Q: The target is a DUF6974 domain-containing protein from Pseudomonadota.

Target sequence: MSQLINYTTVAFTNEFVMNDFIKHCDDTSKVWGPAMKKRGLTRWVLTRIWNKGETFKVGILFEYDSKEAFEANMQYLAESFSNLPKTKELMMMAKVEGNRGITVLEV

Starting nanobody, numbered sequentially: QVQLVESGGGLVQAGDSLRLSCAASGRTFSSYYMGWFRQAPGKERERVASIGPMGFSTDYADSVKGRFTISRDNAKRTLYLQMNTLKPEDTAVYYCAAEKDLEWKYWGQGTQVTVSS

Predicted structure:
């Protein structure tokens, strides 16, 4: 099953930037989705966090087969998605909190 | 598989700023989580800050939050630590490190930072 899970939240200053980020992920997913799955990504989910008052946040869940899959995907993203001009522009307007967990219980 | 060399340390006065650099050689700098650690005489080495491979995710020790900023330039294979409002308590040898297999595996030799009152 998934051995490593990355929980990432991204906070934006306004709803327009948040929605533009969501669209950017969707627009590019036909490329990075299959590439990440080939490298051991097992699940990817983007959510809009709605229950924290007047905030514009998304939560992103990345599930990986192994530590090796996680590292391969980090290399892939650092050499691809993160270098897209649109990604760089959006991420300058965002605050990212990333958390990495090793699976200890799964049902 | 990566060699790390720190620079930019020195002697400064309290309140001053310093910028540390860490030059990386070898393969795939962009795939590593990177970090700055420090060790004062007679103390255990402690994490100061870390940064993800894409440069978007950062984390800081409470003692340096708001004063220090970690950054990276993947094209130049360089890690940075901007240290503002330095205090005597920041005096230490500062180490650049890279994470492999979820462990801090590759280390530089360190650069001395000394902050006088």
């Amino acid at each position: 099953m998934s051995q490593l899970i990355n929980y990432t939240t991204v906070a934006f200053t306004n709803e327009f930037v948040m929605n533009d980020f969501i669209k950017h992920c969707d627009d590019t997913s036909k490329v990075w989705g299959p590439a990440m799955k080939k490298r051991g990504l097992t699940r990817w989910v983007l959510t809009r966090i709605w229950n924290k008052g007047e905030t514009f946040k998304v939560g992103i869940l990345f599930e990986y087969d192994s530590k090796e899959a996680f590292e391969a995907n980090m290399q892939y993203l650092a050499e691809s998605f993160s270098n897209l001009p649109k990604t760089k522009e959006l991420m300058m307007m965002a605050k990212v909190e990333g958390n990495r967990g090793i699976t200890v219980l799964e049902v | 598989q990566v060699q790390l060399v720190e620079s930019g340390g020195g002697l400064v006065q309290a309140g001053d700023s310093l910028r540390l650099s860490c030059a990386a050689s070898g393969r795939t700098f962009s795939s590593y989580y990177m970090g700055w650690f420090r060790q004062a005489p007679g103390k255990e080495r402690e994490r100061v800050a870390s940064i993800g491979p894409m440069g978007f995710s950062t984390d800081y020790a409470d003692s340096v939050k708001g004063r220090f900023t970690i950054s990276r330039d993947n094209a130049k294979r360089t890690l940075y630590l901007q240290m503002n409002t330095l205090k005597p308590e920041d005096t230490a040898v500062y180490y650049c490190a890279a994470e492999k297999d979820l462990e801090w595996k590759y280390w530089g030799q360190g650069t001395q930072v000394t902050v006088s009152s």

A: All structures and binding effects here are computed predictions, with no experimental measurement behind them.

Q: What happens with Phe56 to Trp and Ser57 to Asp in the nanobody's CDR2?

A: The design is more likely to bind, by the model, and becomes the current lead. Trp56 covers the same target residues as Phe did: Ser82, Thr87, Met91 and Val96. Asp57 keeps serine's hydrogen bond to the target's Gly98 backbone. A larger ring may fill that mostly nonpolar patch better, but either mutation could be responsible.

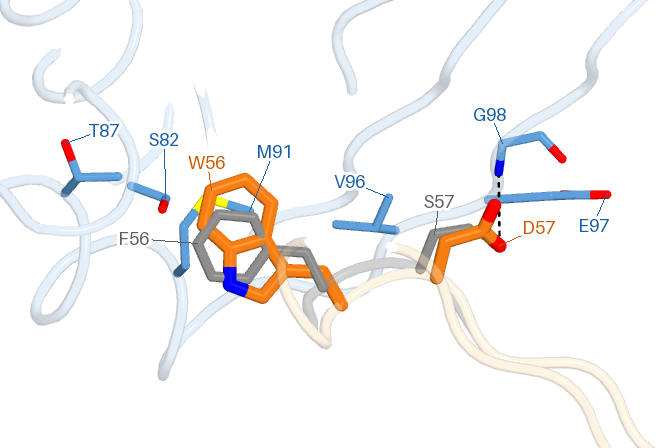
Phe56 to Trp and Ser57 to Asp near target Met91, Val96 and Gly98, with old side chains gray, new ones orange and target residues blue. Each close-up shows one of several predicted models, with close polar atoms joined by dashes; some don't hold up in repeat predictions, and the text doesn't count them.

Q: What about Ser31 to Val in CDR1?

A: The model makes binding less likely. Valine rests against the target's Gln75 as serine did, but neighboring Ser30 loses its hydrogen bond to the target's Glu79. The branched side chain may shift the loop.

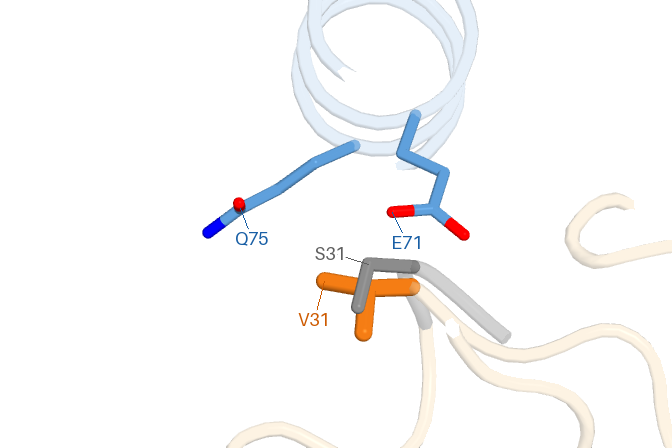
Ser31 to Val beside target Glu71 and Gln75.

Q: And Tyr33 to Val in CDR1, with Pro53 to Ile in CDR2?

A: Binding is far less likely, by the model. In the current lead, Tyr33 lies against the target's Phe70 and Arg100, and Pro53 against Met74. The variant has no reliable docked position, so its contacts cannot be read.

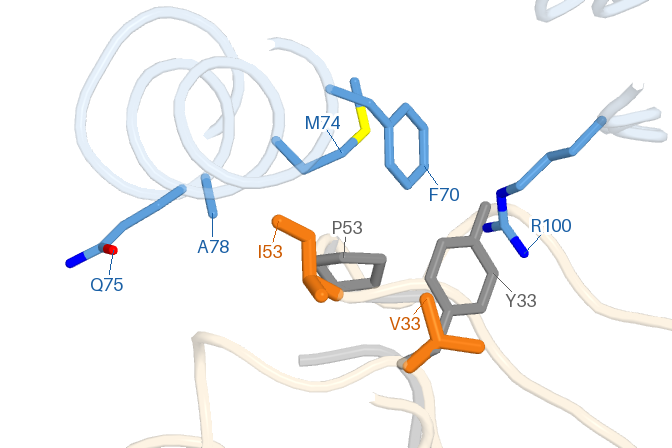
Tyr33 to Val and Pro53 to Ile near target Phe70, Met74 and Arg100.

Q: How does Asp101 to His in CDR3 fare?

A: It is about as likely to bind, by the model, so Asp stays. Aspartate sits near the target's like-charged Glu68 and Glu71. Histidine hydrogen-bonds to Glu68, touches Lys67 and keeps the backbone bond to Glu71. These seemingly friendlier contacts do not explain the flat result.

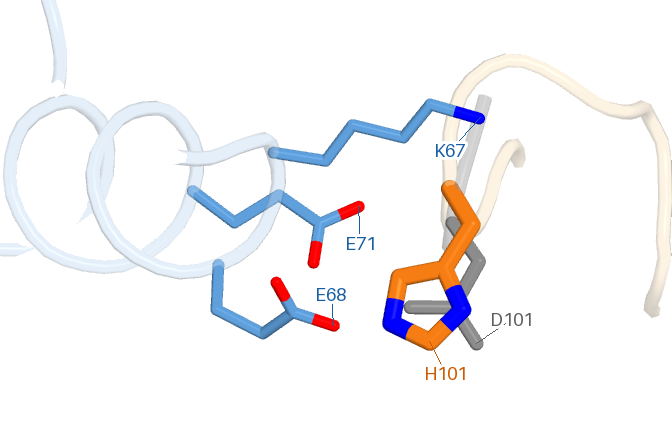
Asp101 to His among target Lys67, Glu68 and Glu71.

Q: What does Pro53 to Asp do alone?

A: It leaves the design much less likely to bind, with no dependable pose in the model. Proline meets the target's nonpolar Met74, where burying a charge would plausibly be costly.

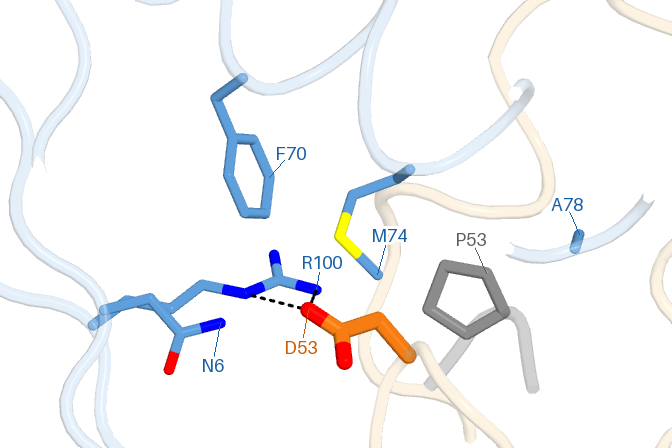
Pro53 to Asp near target Phe70, Met74 and Ala78.

Q: How about Ser30 to Ala, Pro53 to Ala and Asp57 to Ile, across CDR1 and CDR2?

A: The predicted chance of binding falls sharply. Ala53 still meets the target's Met74, but Ala30 cannot bond to Glu79, and Ile57 trades the Gly98 hydrogen bond for packing against Val96 and Gly98. The binder's Tyr33 also leaves Phe70. The lost polar bonds are plausible causes, though none is isolated.

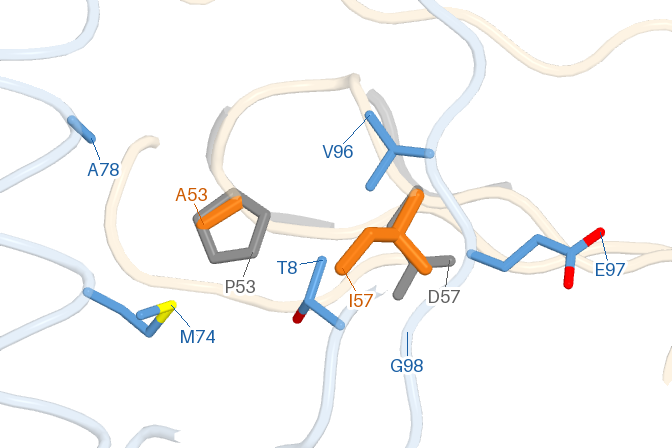
Asp57 to Ile and Pro53 to Ala near target Met74, Val96 and Gly98.

Q: And Tyr33 to Ala by itself?

A: By the model, this design is far less likely to bind, and its placement is uncertain. Alanine removes the ring that lay against the target's Phe70 and Arg100, suggesting that this broad aromatic surface helps seat the nanobody.

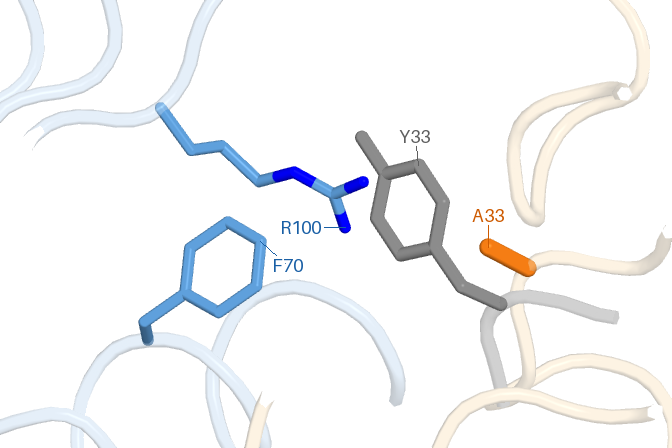
Tyr33 to Ala beside target Phe70 and Arg100.

Q: What about Tyr33 to Thr with Met54 to Ser in CDR2?

A: Modelled binding is much less likely, and no trustworthy pose emerges. Besides losing the ring, the design shortens the methionine that lay along the target's helix at Leu77, Ala78 and Ser82. Since changing Tyr33 alone can do this much, Met54's importance remains unclear.

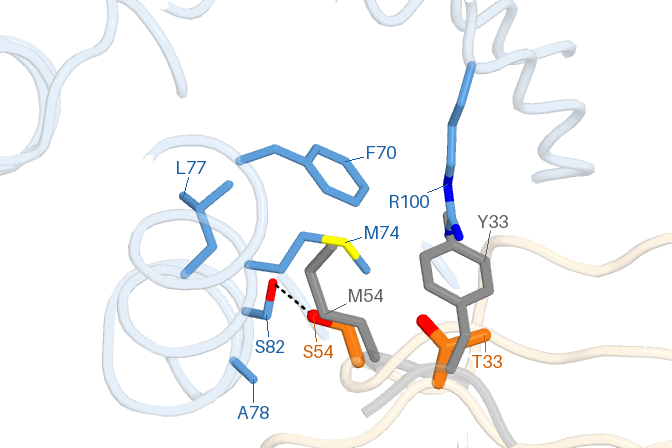
Met54 to Ser and Tyr33 to Thr near target Phe70, Leu77, Ala78 and Arg100.

Q: What does Thr28 to Ser in CDR1 do?

A: The predicted likelihood of binding hardly moves, and Thr stays. Both residues only graze the target's Gln75, so the missing methyl group probably has little to do.

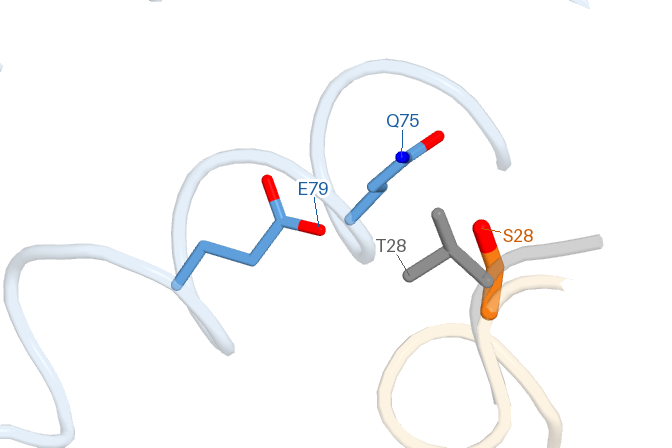
Thr28 to Ser near target Gln75 and Glu79.

Q: How does Asp57 to Asn fare with Lys100 to His and Asp101 to Glu in CDR3?

A: That combination is far less likely to bind, by the model. Asn57 retains the bond to the target's Gly98, but His100 gives up lysine's salt bridge to Glu71, and Glu101 still puts negative charge near Glu68. Losing a positive partner for this acidic helix may contribute.

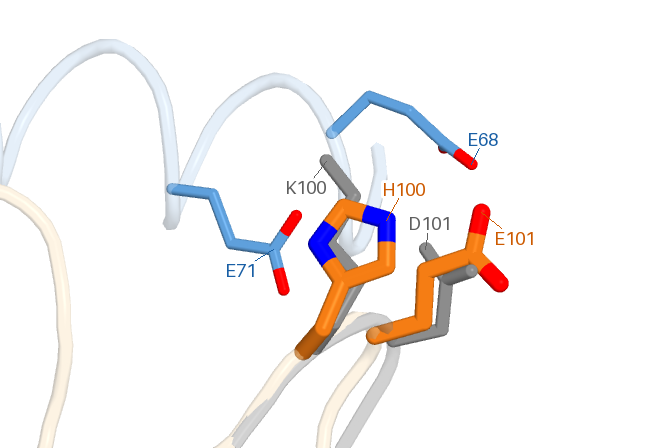
Asp101 to Glu and Lys100 to His beside target Glu68 and Glu71.

Q: And Ser30 to Asn with Asp57 to Phe?

A: The model finds binding much less likely. Asn30 only brushes the target's Ala78 and Glu79, without serine's hydrogen bond. Phe57 presses against Thr8, Val96 and Gly98 but cannot accept a hydrogen bond from the strand's backbone. Added packing apparently does not repay these losses.

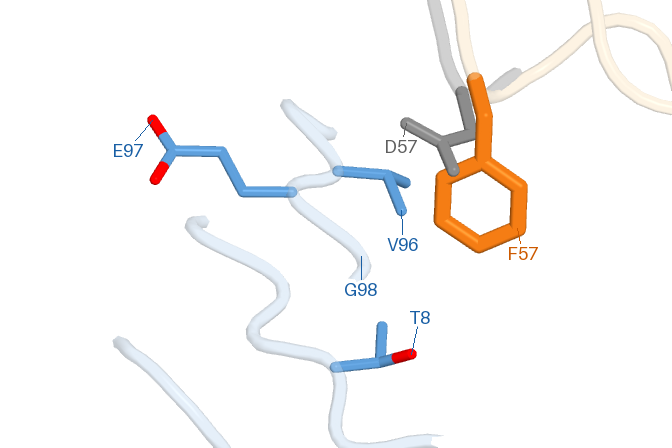
Asp57 to Phe near target Thr8, Val96 and Gly98.

Q: What about Tyr33 to Asp with Glu99 to Trp in CDR3?

A: Binding becomes far less likely in the model. Asp33 takes over Glu99's salt bridge to the target's Arg100, while Trp99 finds no stable partner. The binder's Asp101 gains a salt bridge to Lys67, but Ser30 loses Glu79 and Leu102 loses Leu4. Relocating the charge seems not to replace the original ring and acid.

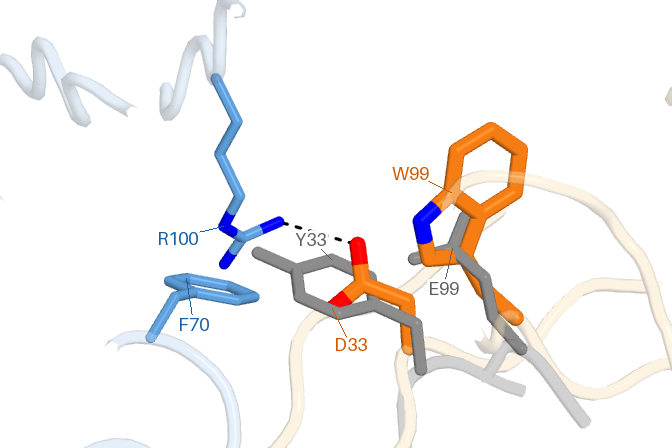
Tyr33 to Asp and Glu99 to Trp near target Phe70 and Arg100.

Q: What comes of Ser31 to His, Pro53 to Asn and Asp101 to Leu, one in each CDR?

A: This design is more likely to bind, by the model, and becomes the current lead. His31 keeps the target's Gln75 contact and adds a hydrogen bond to Glu79. Leu101 removes the like charge and nestles against Lys67, Glu68 and Glu71, keeping the backbone bond. Asn53 makes only light contact around Met74, and Tyr33 loses Phe70. The gains at 31 and 101 may outweigh those losses, but credit cannot be divided.

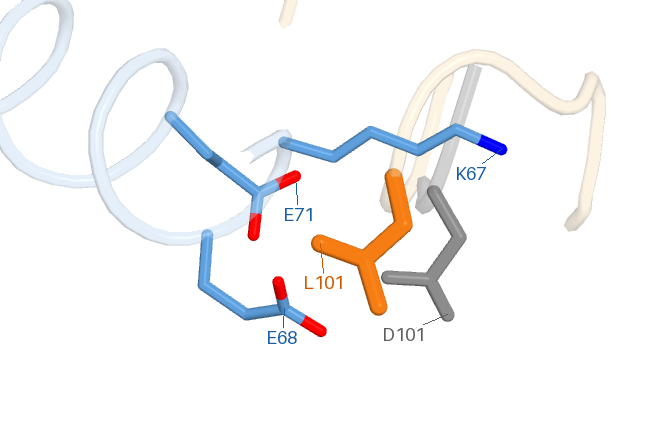
Asp101 to Leu among target Lys67, Glu68 and Glu71.

Q: And His31 to Ser, Trp56 to Phe and Leu101 to Asp?

A: The model rates it less likely to bind. Ser31 lacks the bond to the target's Glu79, Asp101 again faces Glu68 and Glu71, and the binder's Leu102 slips off Phe70. Phe56 touches the same residues as Trp. This supports the current lead's three residues as a set.

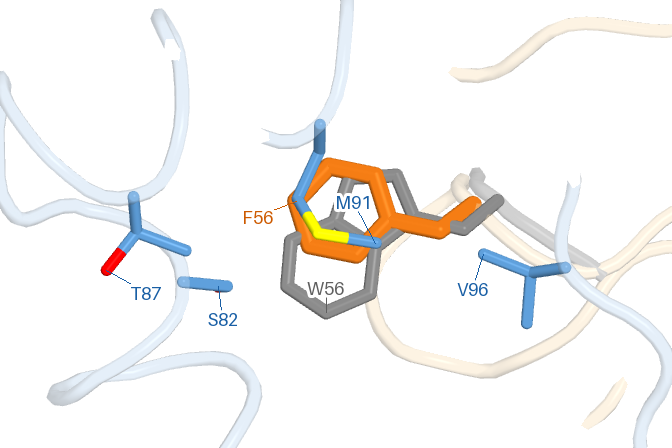
Trp56 to Phe near target Ser82, Thr87, Met91 and Val96.

Q: How does Ser30 to Gly fare?

A: Binding is predicted to be about equally likely, and Ser stays. In the current lead, serine only skims the target's Ala78 and Glu79, so glycine probably sacrifices little. Elsewhere, the binder's Tyr33 gains Met74, while Met54 loses Leu77 and Trp56 loses Thr87.

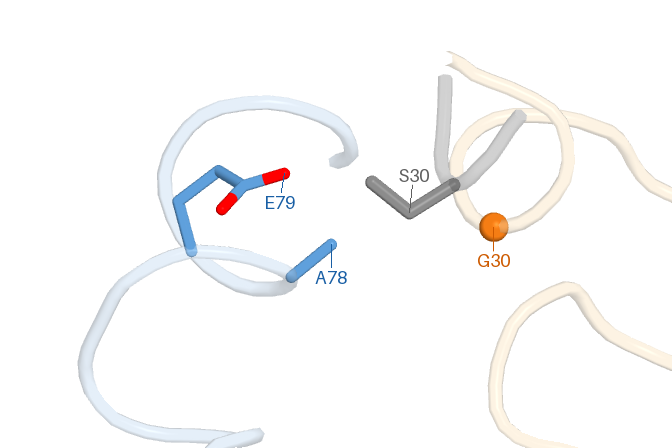
Ser30 to Gly beside target Ala78 and Glu79.

Q: And Ser30 to Lys?

A: By the model, it is more likely to bind, making it the current lead. Lysine packs against the target's Ala78, hydrogen-bonds to its backbone and forms a salt bridge with Glu79. Its reach and charge appear to suit this stretch of helix. The binder's Tyr33 also gains Met74 and Trp56 gains Lys88, while Met54 loses Leu77.

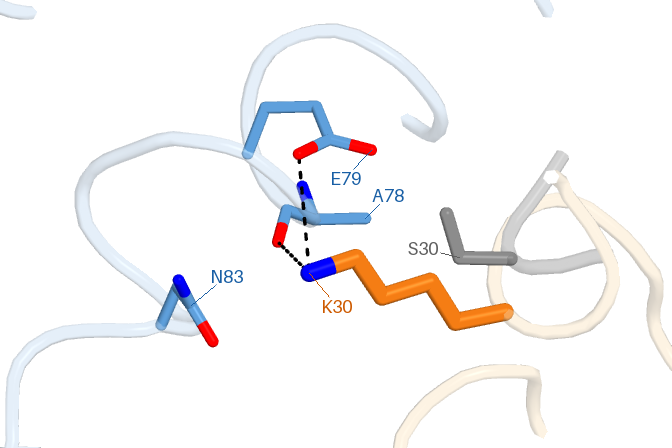
Ser30 to Lys near target Ala78, Glu79 and Asn83.

Q: What about Lys30 to Asp with Leu101 to Lys?

A: The pair makes binding far less likely, by the model. Asp30 loses the bonds to the target's Ala78 and Glu79. Lys101 keeps the backbone bond to Glu71 but loses leucine's packing and forms no salt bridge, despite the nearby acids. The binder's Asp57 also loses its Gly98 bond, so several causes are possible.

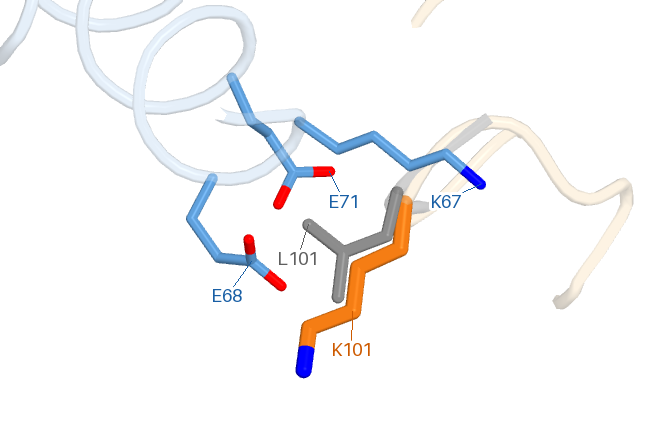
Leu101 to Lys among target Lys67, Glu68 and Glu71.

Q: And Lys30 to Arg with His31 to Ser?

A: Predicted binding is less likely. Arg30 rests on the target's Ala78 without lysine's hydrogen bond or salt bridge, and Ser31 drops histidine's bond to Glu79. The binder's Lys100 also loses packing against Glu71. Keeping a positive charge evidently does not guarantee a salt bridge.

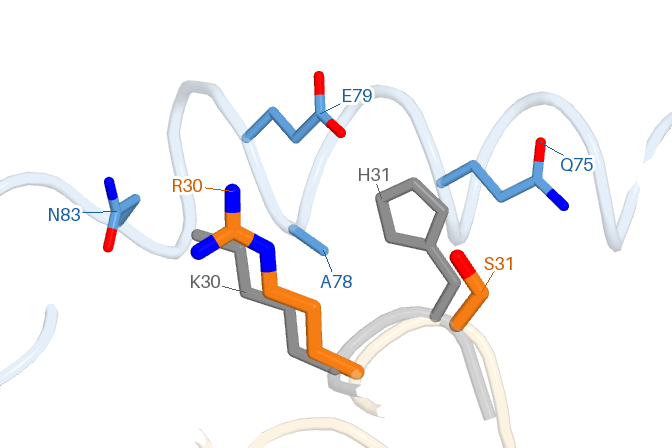
Lys30 to Arg and His31 to Ser near target Gln75, Ala78 and Glu79.

Q: What does Asp57 to Ser do?

A: The design is much less likely to bind, by the model, and has no convincing pose. Aspartate hydrogen-bonds to the target's Gly98 backbone, but so did serine in the starting design. The contacts therefore do not explain the drop, which may depend on the other accumulated mutations.

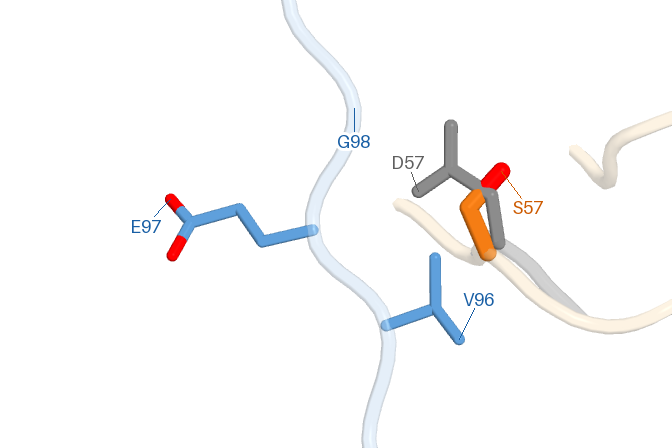
Asp57 to Ser, overlaid on the earlier design's pose, near target Val96, Glu97 and Gly98.

Q: Which design is best overall?

A: The one carrying Ser30 to Lys, Ser31 to His, Pro53 to Asn, Phe56 to Trp, Ser57 to Asp and Asp101 to Leu. By the model, it is far more likely to bind than the start, with a confidently predicted interface.

Its sequence: QVQLVESGGGLVQAGDSLRLSCAASGRTFKHYYMGWFRQAPGKERERVASIGNMGWDTDYADSVKGRFTISRDNAKRTLYLQMNTLKPEDTAVYYCAAEKLLEWKYWGQGTQVTVSS

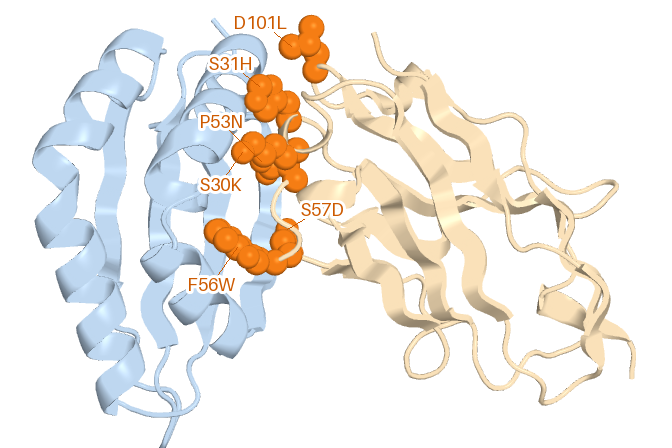
The final complex, with the target pale blue, the binder pale orange and side chains that differ from the start as orange spheres.

Q: What does this target want from a binder?

A: In CDR1, the predictions favor Lys30 and a hydrogen-bonding His31 facing the target's Glu79, and Tyr33's ring against Arg100. In CDR2, they favor Asp57 at the Gly98 backbone, beside a large aromatic at 56 covering Met91 and Val96. Asn53 and Met54 line the target's helix, though neither is shown to help alone.

In CDR3, the favored design pairs Glu99 with the target's Arg100 and Lys100 with Glu71. Nonpolar Leu101 and Leu102 pack around the target's Lys67 and nearby residues.

The predictions argue against shrinking the binder's Tyr33, or introducing Val31, Asp53 or, in the final design, Ser57. With less certainty, because other mutations came along, they also disfavor an acid at 30, hydrophobic residues at 57 and giving up the CDR3 salt bridges.